The target is a bacterial putative pre-16S rRNA nuclease.

Target sequence: MKRILCLDVGTKRIGVAISDPFGWTAQGLETIARQNAAKDFGKIADLCHSYEVEHVIVGIPLNQEGEVGKEANKINRFQKKLQVFFEEKKMPLLVEGWDERYSTAEAEERLIEMDVSRAKRRKVIDKMAAVIILESYLREHS

Starting nanobody, numbered sequentially along its chain: QVQLVETGGGLVQPGGSLRLSCTASGFSFSNRYMTWYRQAPGKQRELVAVIKPITGETNYTDSVRGRFTISRDNTKNMVYLQMNSLKPEDTAVYYCNVDGLLSWGQGTQVTVSS

Predicted complex (target, then binder):
Amino acid sequence: MKRILCLDVGTKRIGVAISDPFGWTAQGLETIARQNAAKDFGKIADLCHSYEVEHVIVGIPLNQEGEVGKEANKINRFQKKLQVFFEEKKMPLLVEGWDERYSTAEAEERLIEMDVSRAKRRKVIDKMAAVIILESYLREHS
Amino acid sequence: QVQLVETGGGLVQPGGSLRLSCTASGFSFSNRYMTWYRQAPGKQRELVAVIKPITGETNYTDSVRGRFTISRDNTKNMVYLQMNSLKPEDTAVYYCNVDGLLSWGQGTQVTVSS
């Protein structure tokens, strides 16, 4: 089975999670320090090649009413640019948005439950959020 | 406070057997998937086996199917990997993991060599 890569796109960092080959579990993979679109997309493409990914999920932070606000618009544009980048590179990958309204808050709560220090939580929060988004996706498609 | 401790590794001849154990603490794992991964030097960490929490359904990477068996004991918060018919290509550090964790334990070394 091909892997699913999940992105939690922030202003400064992108949290990355990946599914196991069976689509049963989500594992935190890394955190990308954002530089510019070309470099960021290049790093994502490299991960997709390394793990033979055929499907990329991008978390979309809808507002509490389930509507697209300013933050979600920024992420929608990122998703569209990433799709174009893959098409230009002739990578047959599906890039899909996924509703993740509360993933960061849930990530913080989970890290606190795991007794992770405040300093370390700041370093891994985006990666944990990506795990939570991917877990949600896998539950819906199991 | 969440800890994963792998034990049971060692040096074994081809065709031999080992049983790995993993104790998970500081986190409820009874409703979570448990996995074994392995990593040989210079290679990516790869999935070996996975077990579902409630049904106990299992799945395996093709290279170990029929030779390895994953099992769990929720009352002891433990997961196991029975490894039979070991081959030199099974040489790696083996890690257990719980679904939703970001960190790895130290792992346990398995070396299959004549």

Every structure and every effect on binding described here comes from computation, and none from measurement.

## Variant 1: Ser30Asp + Met34Lys

Both mutations fall in the nanobody's CDR1, where neither Ser30 nor Met34 makes steady contact with the target.

The variant is predicted to bind better, and both mutations carry forward. The new side chains also stay clear of the target, although framework Gln44 gains a hydrogen bond to target Ser50. Any benefit is probably indirect, and the contacts do not show which mutation supplies it.

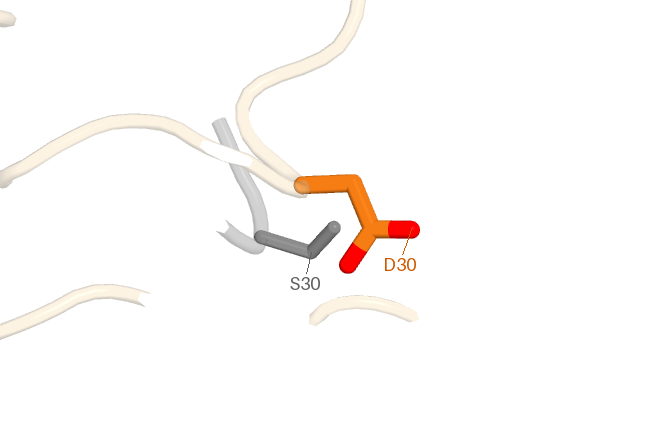
Ser30Asp, with no target residue near enough to draw; close-ups show old side chains in gray, new ones in orange and target residues in blue. Dashes in these pictures mark polar contacts in a single prediction; the discussion ignores those that don't recur across predictions.

## Variant 2: Asn59Ser + Leu102Ala

Asn59 in CDR2 lies against target Phe22 and Trp24. Leu102 in CDR3 rests on a helical patch formed by target Val124, Lys127 and Met128.

Predicted binding is far worse, and the pair is dropped. The complex cannot be modelled reliably, so there are no new contacts to read. Shortening both side chains plausibly strips packing from two separate patches, though either loss could dominate.

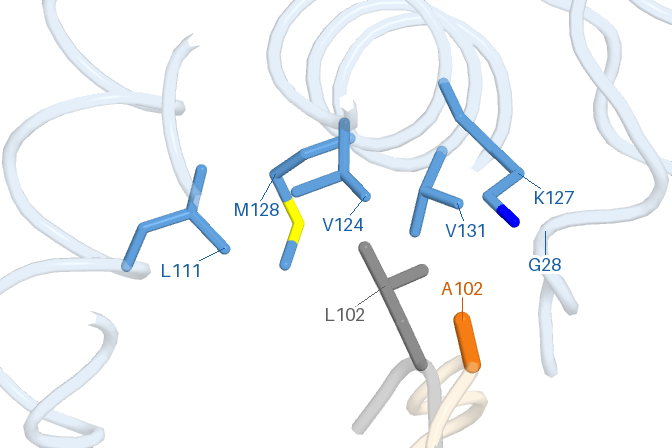
Leu102Ala, overlaid on the earlier design's pose beside target Val124, Lys127 and Met128.

## Variant 3: Ser28Lys + Ile54Ala

The nanobody's Ser28 in CDR1 and Ile54 in CDR2 both lack a lasting contact with the target.

This pair is predicted to bind better and joins the best design so far. Neither Lys28 nor Ala54 engages the target, so the contacts leave the gain unexplained.

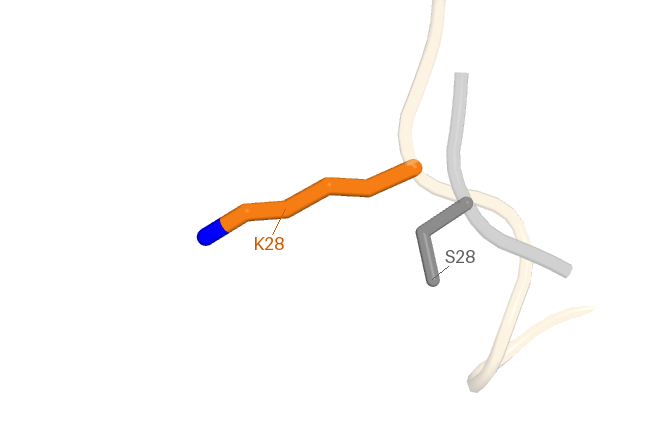
Ser28Lys, with no target residue close enough to be shown.

## Variant 4: Leu101Asn + Ser103Thr

In CDR3, Leu101 leans on target Met114, while Ser103 has no consistent partner.

Predicted binding is about the same, and neither mutation is kept. Asn101 only grazes Met114, and Thr103 remains out of contact. Trading a hydrophobic side chain for a polar one costs little here, which suggests that this contact with Met114 is a minor one.

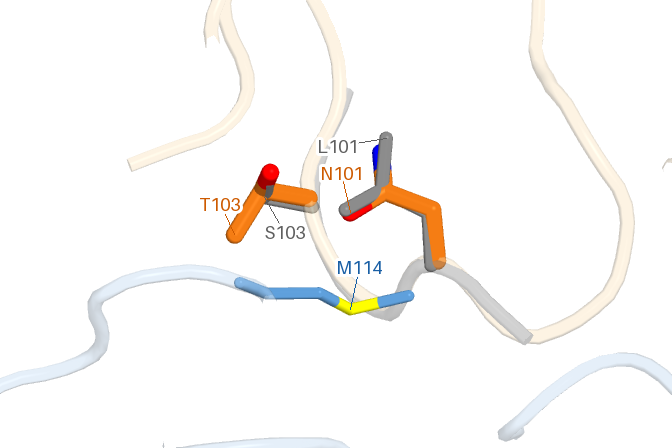
Leu101Asn + Ser103Thr near target Met114.

## Variant 5: Arg32Glu + Leu102Val

Arg32 in CDR1 sits near the like charge of target Arg110. Leu102 covers target Val124, Lys127 and Met128.

The variant is predicted to bind far worse and is set aside. Glu32 removes the like-charge pairing but finds no steady partner. Val102 still meets Val124 and Met128 but loses Lys127, while framework Tyr37 gains packing against target Gln27. The shorter, branched valine may fill the helical patch poorly, though the charge reversal could also contribute.

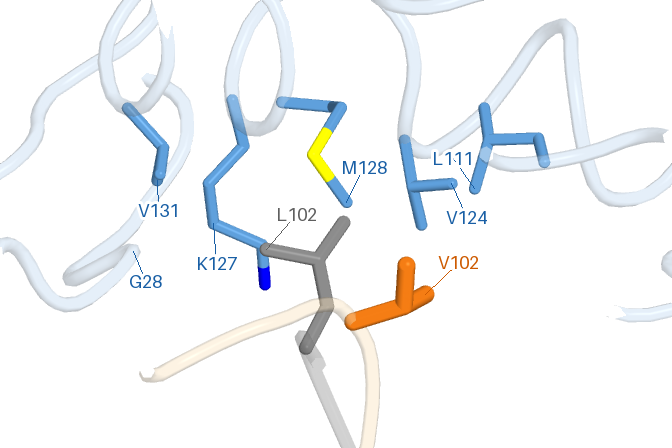
Leu102Val beside target Val124, Lys127 and Met128.

## Variant 6: Tyr33Leu + Asp99Glu

Tyr33 in CDR1 lies over target Trp24 and Thr25. Asp99 in CDR3 also touches Thr25, and its negative charge is close to that of target Glu135.

Together the mutations leave predicted binding far worse, so both are discarded. No dependable binding arrangement emerges. A longer acid at position 99 might press closer to Glu135, but its effect cannot be separated from that of replacing the tyrosine.

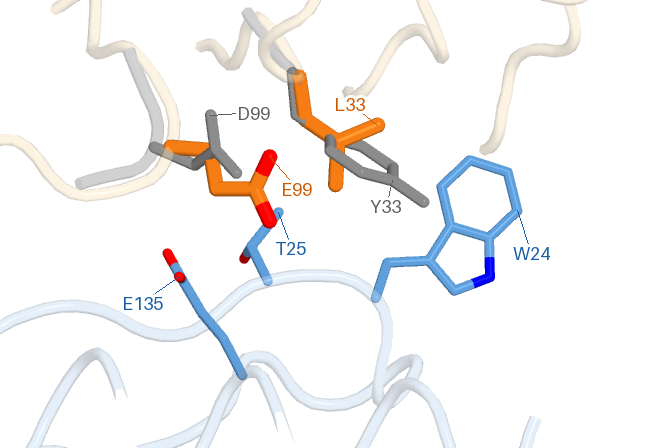
Tyr33Leu + Asp99Glu with target Trp24, Thr25 and Glu135.

## Variant 7: Gly26Asn + Val50Thr

Gly26 in CDR1 brushes target Glu113. Val50 in CDR2 sits against the rings of target Phe22 and Trp24.

The prediction is for far worse binding, and the best design so far stands. Thr50 keeps both aromatic contacts, while Asn26 has no steady partner. The nanobody's Arg32 gains a salt bridge to target Glu113, and its Gln44 loses the hydrogen bond to target Ser50. Threonine resembles valine in shape, so its hydroxyl may be unwelcome on this hydrophobic surface. Losing the glycine could also strain CDR1.

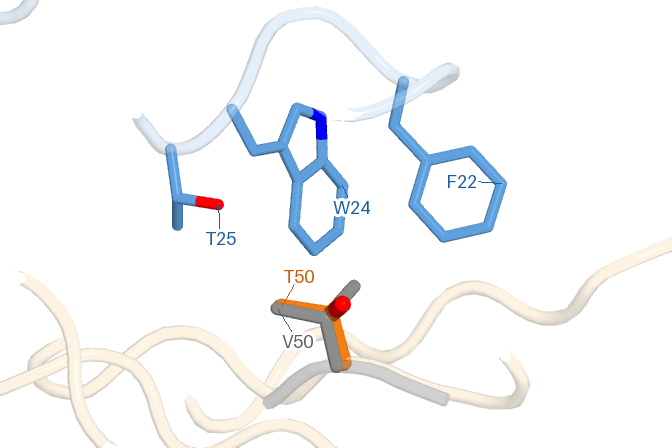
Val50Thr against target Phe22, Trp24 and Thr25.

## Variant 8: Val50Ile

This time Val50, the CDR2 residue touching target Phe22 and Trp24, changes alone.

Binding is predicted to be essentially unchanged, and valine stays. Ile50 meets the same two rings. The site appears to accommodate one more carbon in a hydrophobic side chain without rewarding it.

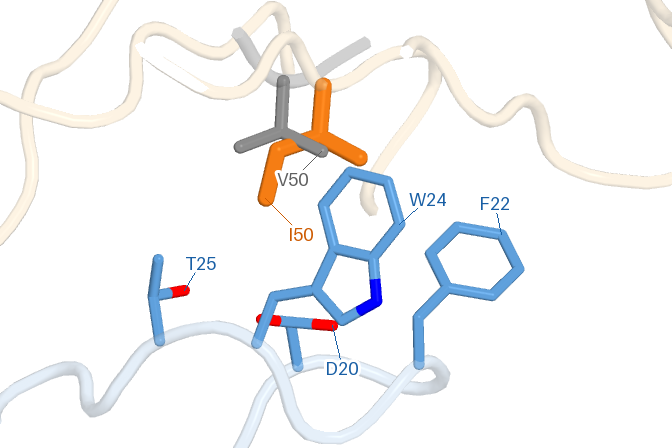
Val50Ile among target Asp20, Phe22, Trp24 and Thr25.

## Variant 9: Thr58Ser + Asp99Ser

Thr58 in CDR2 makes only glancing contact with target Trp24. Asp99 touches target Thr25 and lies near the acidic Glu135.

With this pair the nanobody is predicted to bind better, and both serines carry forward. Ser58 skims Trp24 much as threonine did. Ser99 preserves the Thr25 contact without placing a negative charge beside Glu135. Relief of that repulsion is the likeliest explanation, although the two mutations are not tested separately.

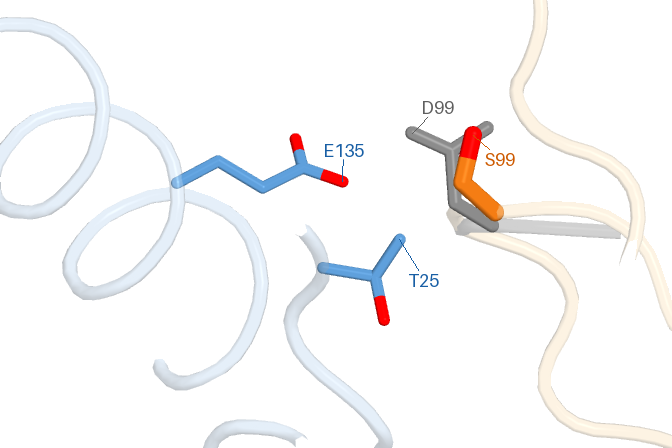
Asp99Ser beside target Thr25 and Glu135.

## Variant 10: Val50Ala + Ser99Gly

Val50 contacts target Phe22 and Trp24, and Ser99 rests on target Thr25.

The variant is predicted to bind worse and is not kept. Ala50 still reaches both rings, and nanobody Thr61 picks up a contact with Phe22. Gly99 loses Thr25 and only just reaches target Glu135. Both mutations remove side-chain atoms from the interface, so looser packing at either site could account for the decline.

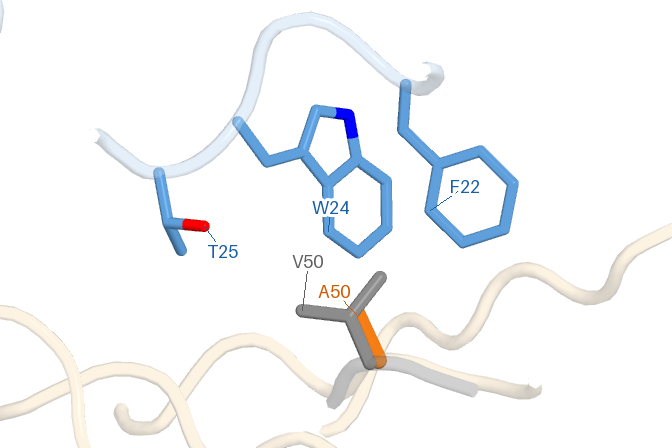
Val50Ala next to target Phe22, Trp24 and Thr25.

## Variant 11: Arg32Trp + Ser99His

Arg32 lies close to the positive charge of target Arg110, while Ser99 sits against target Thr25.

Predicted binding becomes far worse, and both mutations are rejected. The modelled placement is too uncertain to assign contacts. Two rigid rings may crowd this part of the interface, but neither can be singled out.

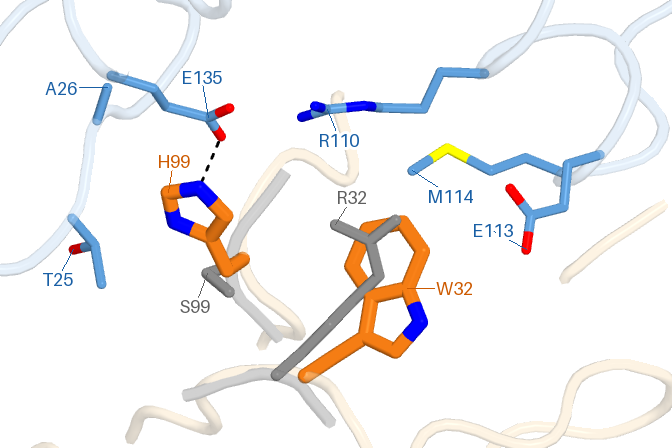
Arg32Trp + Ser99His with nearby target residues, including Thr25, Arg110 and Glu135.

## Variant 12: Tyr33Gly

This single mutation removes the CDR1 side chain that covers target Trp24 and Thr25.

The variant is predicted to bind better and becomes the best design so far. Gly33 itself hardly reaches Thr25, but other nanobody residues take over: Thr35 contacts Thr25, Pro53 contacts Trp24, and Arg32 forms a salt bridge with target Glu135. Meanwhile, nanobody Phe27, Gln44 and Leu47 lose contacts with target Glu113, Tyr51 and Asp20, respectively.

The rearrangement suggests that the tyrosine, despite its own contacts, stands in the way of a better overall fit. Leucine in variant 6 retains much of that bulk and is paired with another mutation, so it does not test the same thing.

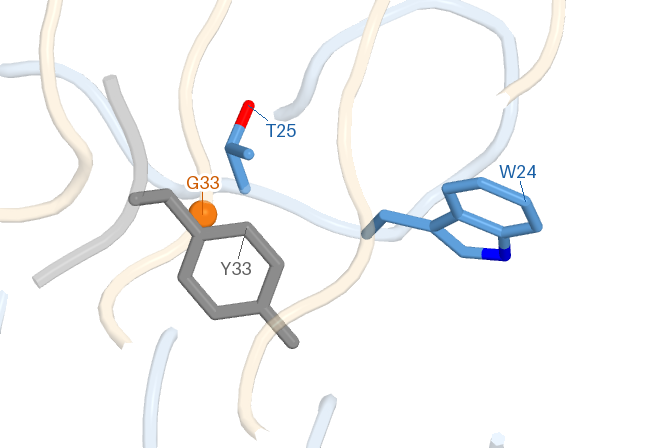
Tyr33Gly beside target Trp24 and Thr25.

## Variant 13: Arg32Asp + Leu101Met

Arg32 now pairs with target Glu135 while remaining near target Arg110. Leu101 forms a backbone-to-backbone hydrogen bond with target Gly28.

Worse binding is predicted, so the pair is left behind. Asp32 has no steady contact, and Met101 lies against target Met114 in place of the Gly28 bond. Nanobody Ser99 also loses a hydrogen bond to the backbone of target Ala26. New contacts form from nanobody Gln1, Val2 and Pro53 to target Val116, Met114 and Thr25, respectively. These apparently fail to make up for the lost salt bridge and hydrogen bonds, though either mutation could be responsible.

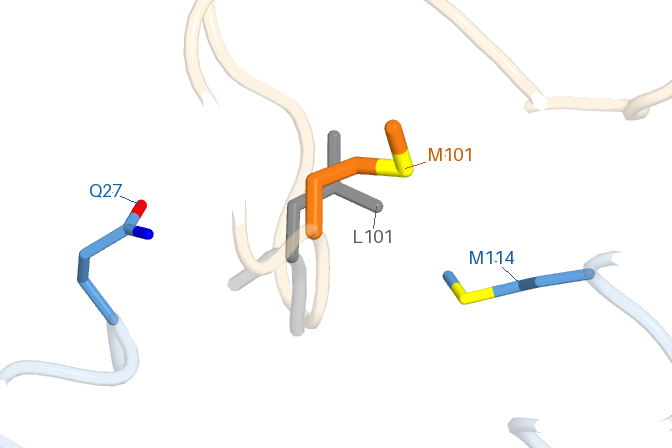
Leu101Met near target Gln27 and Met114.

## Variant 14: Ser99Ala

In the best design so far, Ser99 touches target Thr25 and forms hydrogen bonds with target Glu135 and the backbone of Ala26. Alanine differs only in lacking the hydroxyl.

The mutation is predicted to make binding worse, and serine is retained. Ala99 loses these interactions and merely grazes Glu135. Also gone are the Arg32 salt bridge, the contact of nanobody Thr35 with Thr25, and the backbone bond from nanobody Gly100 to Ala26, although Pro53 gains a contact with Thr25. The hydroxyl therefore seems to organize a wider network, and being small and uncharged is not enough.

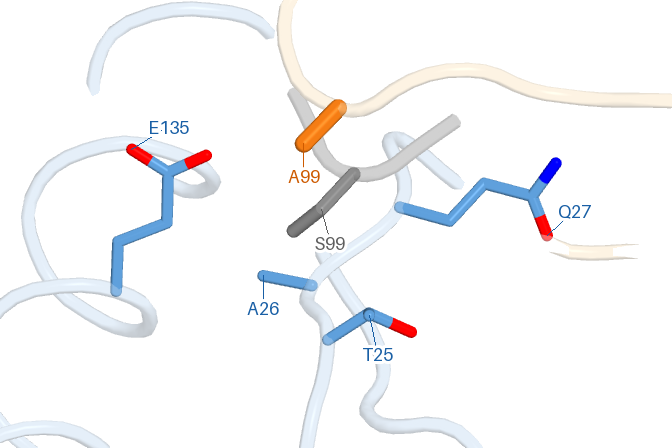
Ser99Ala with target Thr25, Ala26, Gln27 and Glu135.

## Variant 15: Gly33His + Val50Tyr

Gly33 makes faint contact with target Thr25, and Val50 lies against target Phe22 and Trp24.

This variant is predicted to bind far worse and is dropped. It yields no trustworthy model of the complex. Histidine restores bulk where removing it helped, and tyrosine is much larger than the valine or isoleucine tolerated at position 50, so crowding at either site is plausible.

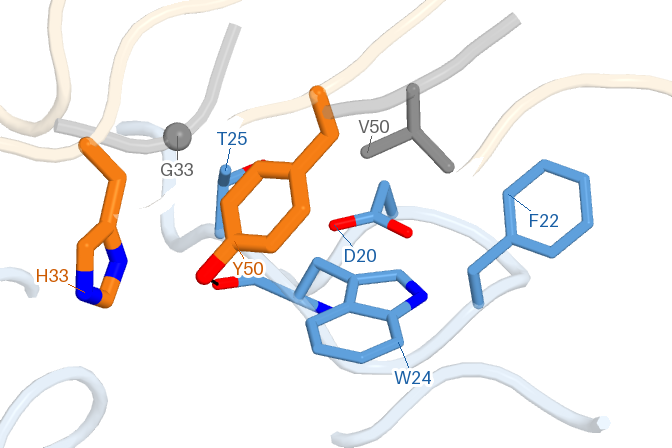
Gly33His + Val50Tyr near target Asp20, Phe22, Trp24 and Thr25.

## The overall best design

Variant 12 is the best overall. It carries Ser28Lys + Ser30Asp + Tyr33Gly + Met34Lys + Ile54Ala + Thr58Ser + Asp99Ser. It is predicted to bind far better than the starting nanobody, and its interface is modelled with confidence.

Final sequence: QVQLVETGGGLVQPGGSLRLSCTASGFKFDNRGKTWYRQAPGKQRELVAVIKPATGESNYTDSVRGRFTISRDNTKNMVYLQMNSLKPEDTAVYYCNVSGLLSWGQGTQVTVSS

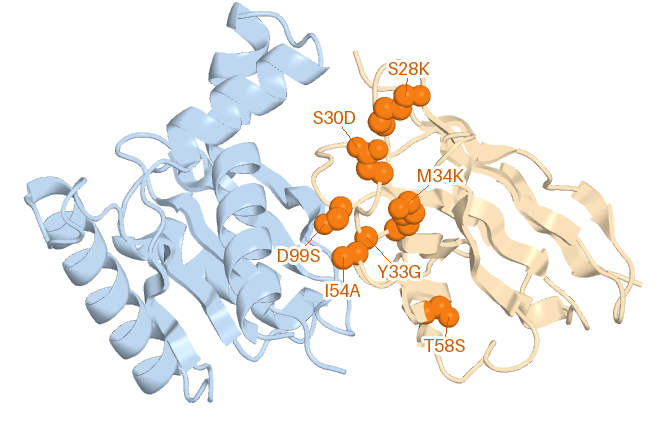
The whole final complex, with the target in pale blue, the nanobody in pale orange and side chains that differ from the start as orange spheres.

## What this target wants

The predictions favor covering target Phe22 and Trp24, which nanobody Leu47, Val50, Lys52, Pro53, Glu57 and Asn59 do between them. Position 50 suits a medium-sized hydrophobic side chain, either valine or isoleucine. Position 33 does best as glycine, apparently letting its neighbors settle onto the target.

Along target Ala26, Gln27 and Gly28, the favored design relies on hydrogen bonds from the nanobody's Asn97 and Ser99 and the backbones of its Gly100 and Leu101. Position 99 calls for a small, neutral side chain with a hydroxyl. Target Glu135 is met by Ser99, the Gly100 backbone and the positive charge of Arg32, which appears worth keeping despite the nearby target Arg110.

On the helical surface, the predictions favor leucine at position 102 against target Val124, Lys127 and Met128, with nanobody Val2 and Phe27 covering target Met114.

Avoid removing the hydroxyl at position 99. The other cautions come from paired mutations and are less certain: predicted binding is worse with an acid at position 32 or 99, a shorter side chain at 59 or 102, alanine or threonine at 50, and bulky rings introduced at 32, 33, 50 or 99.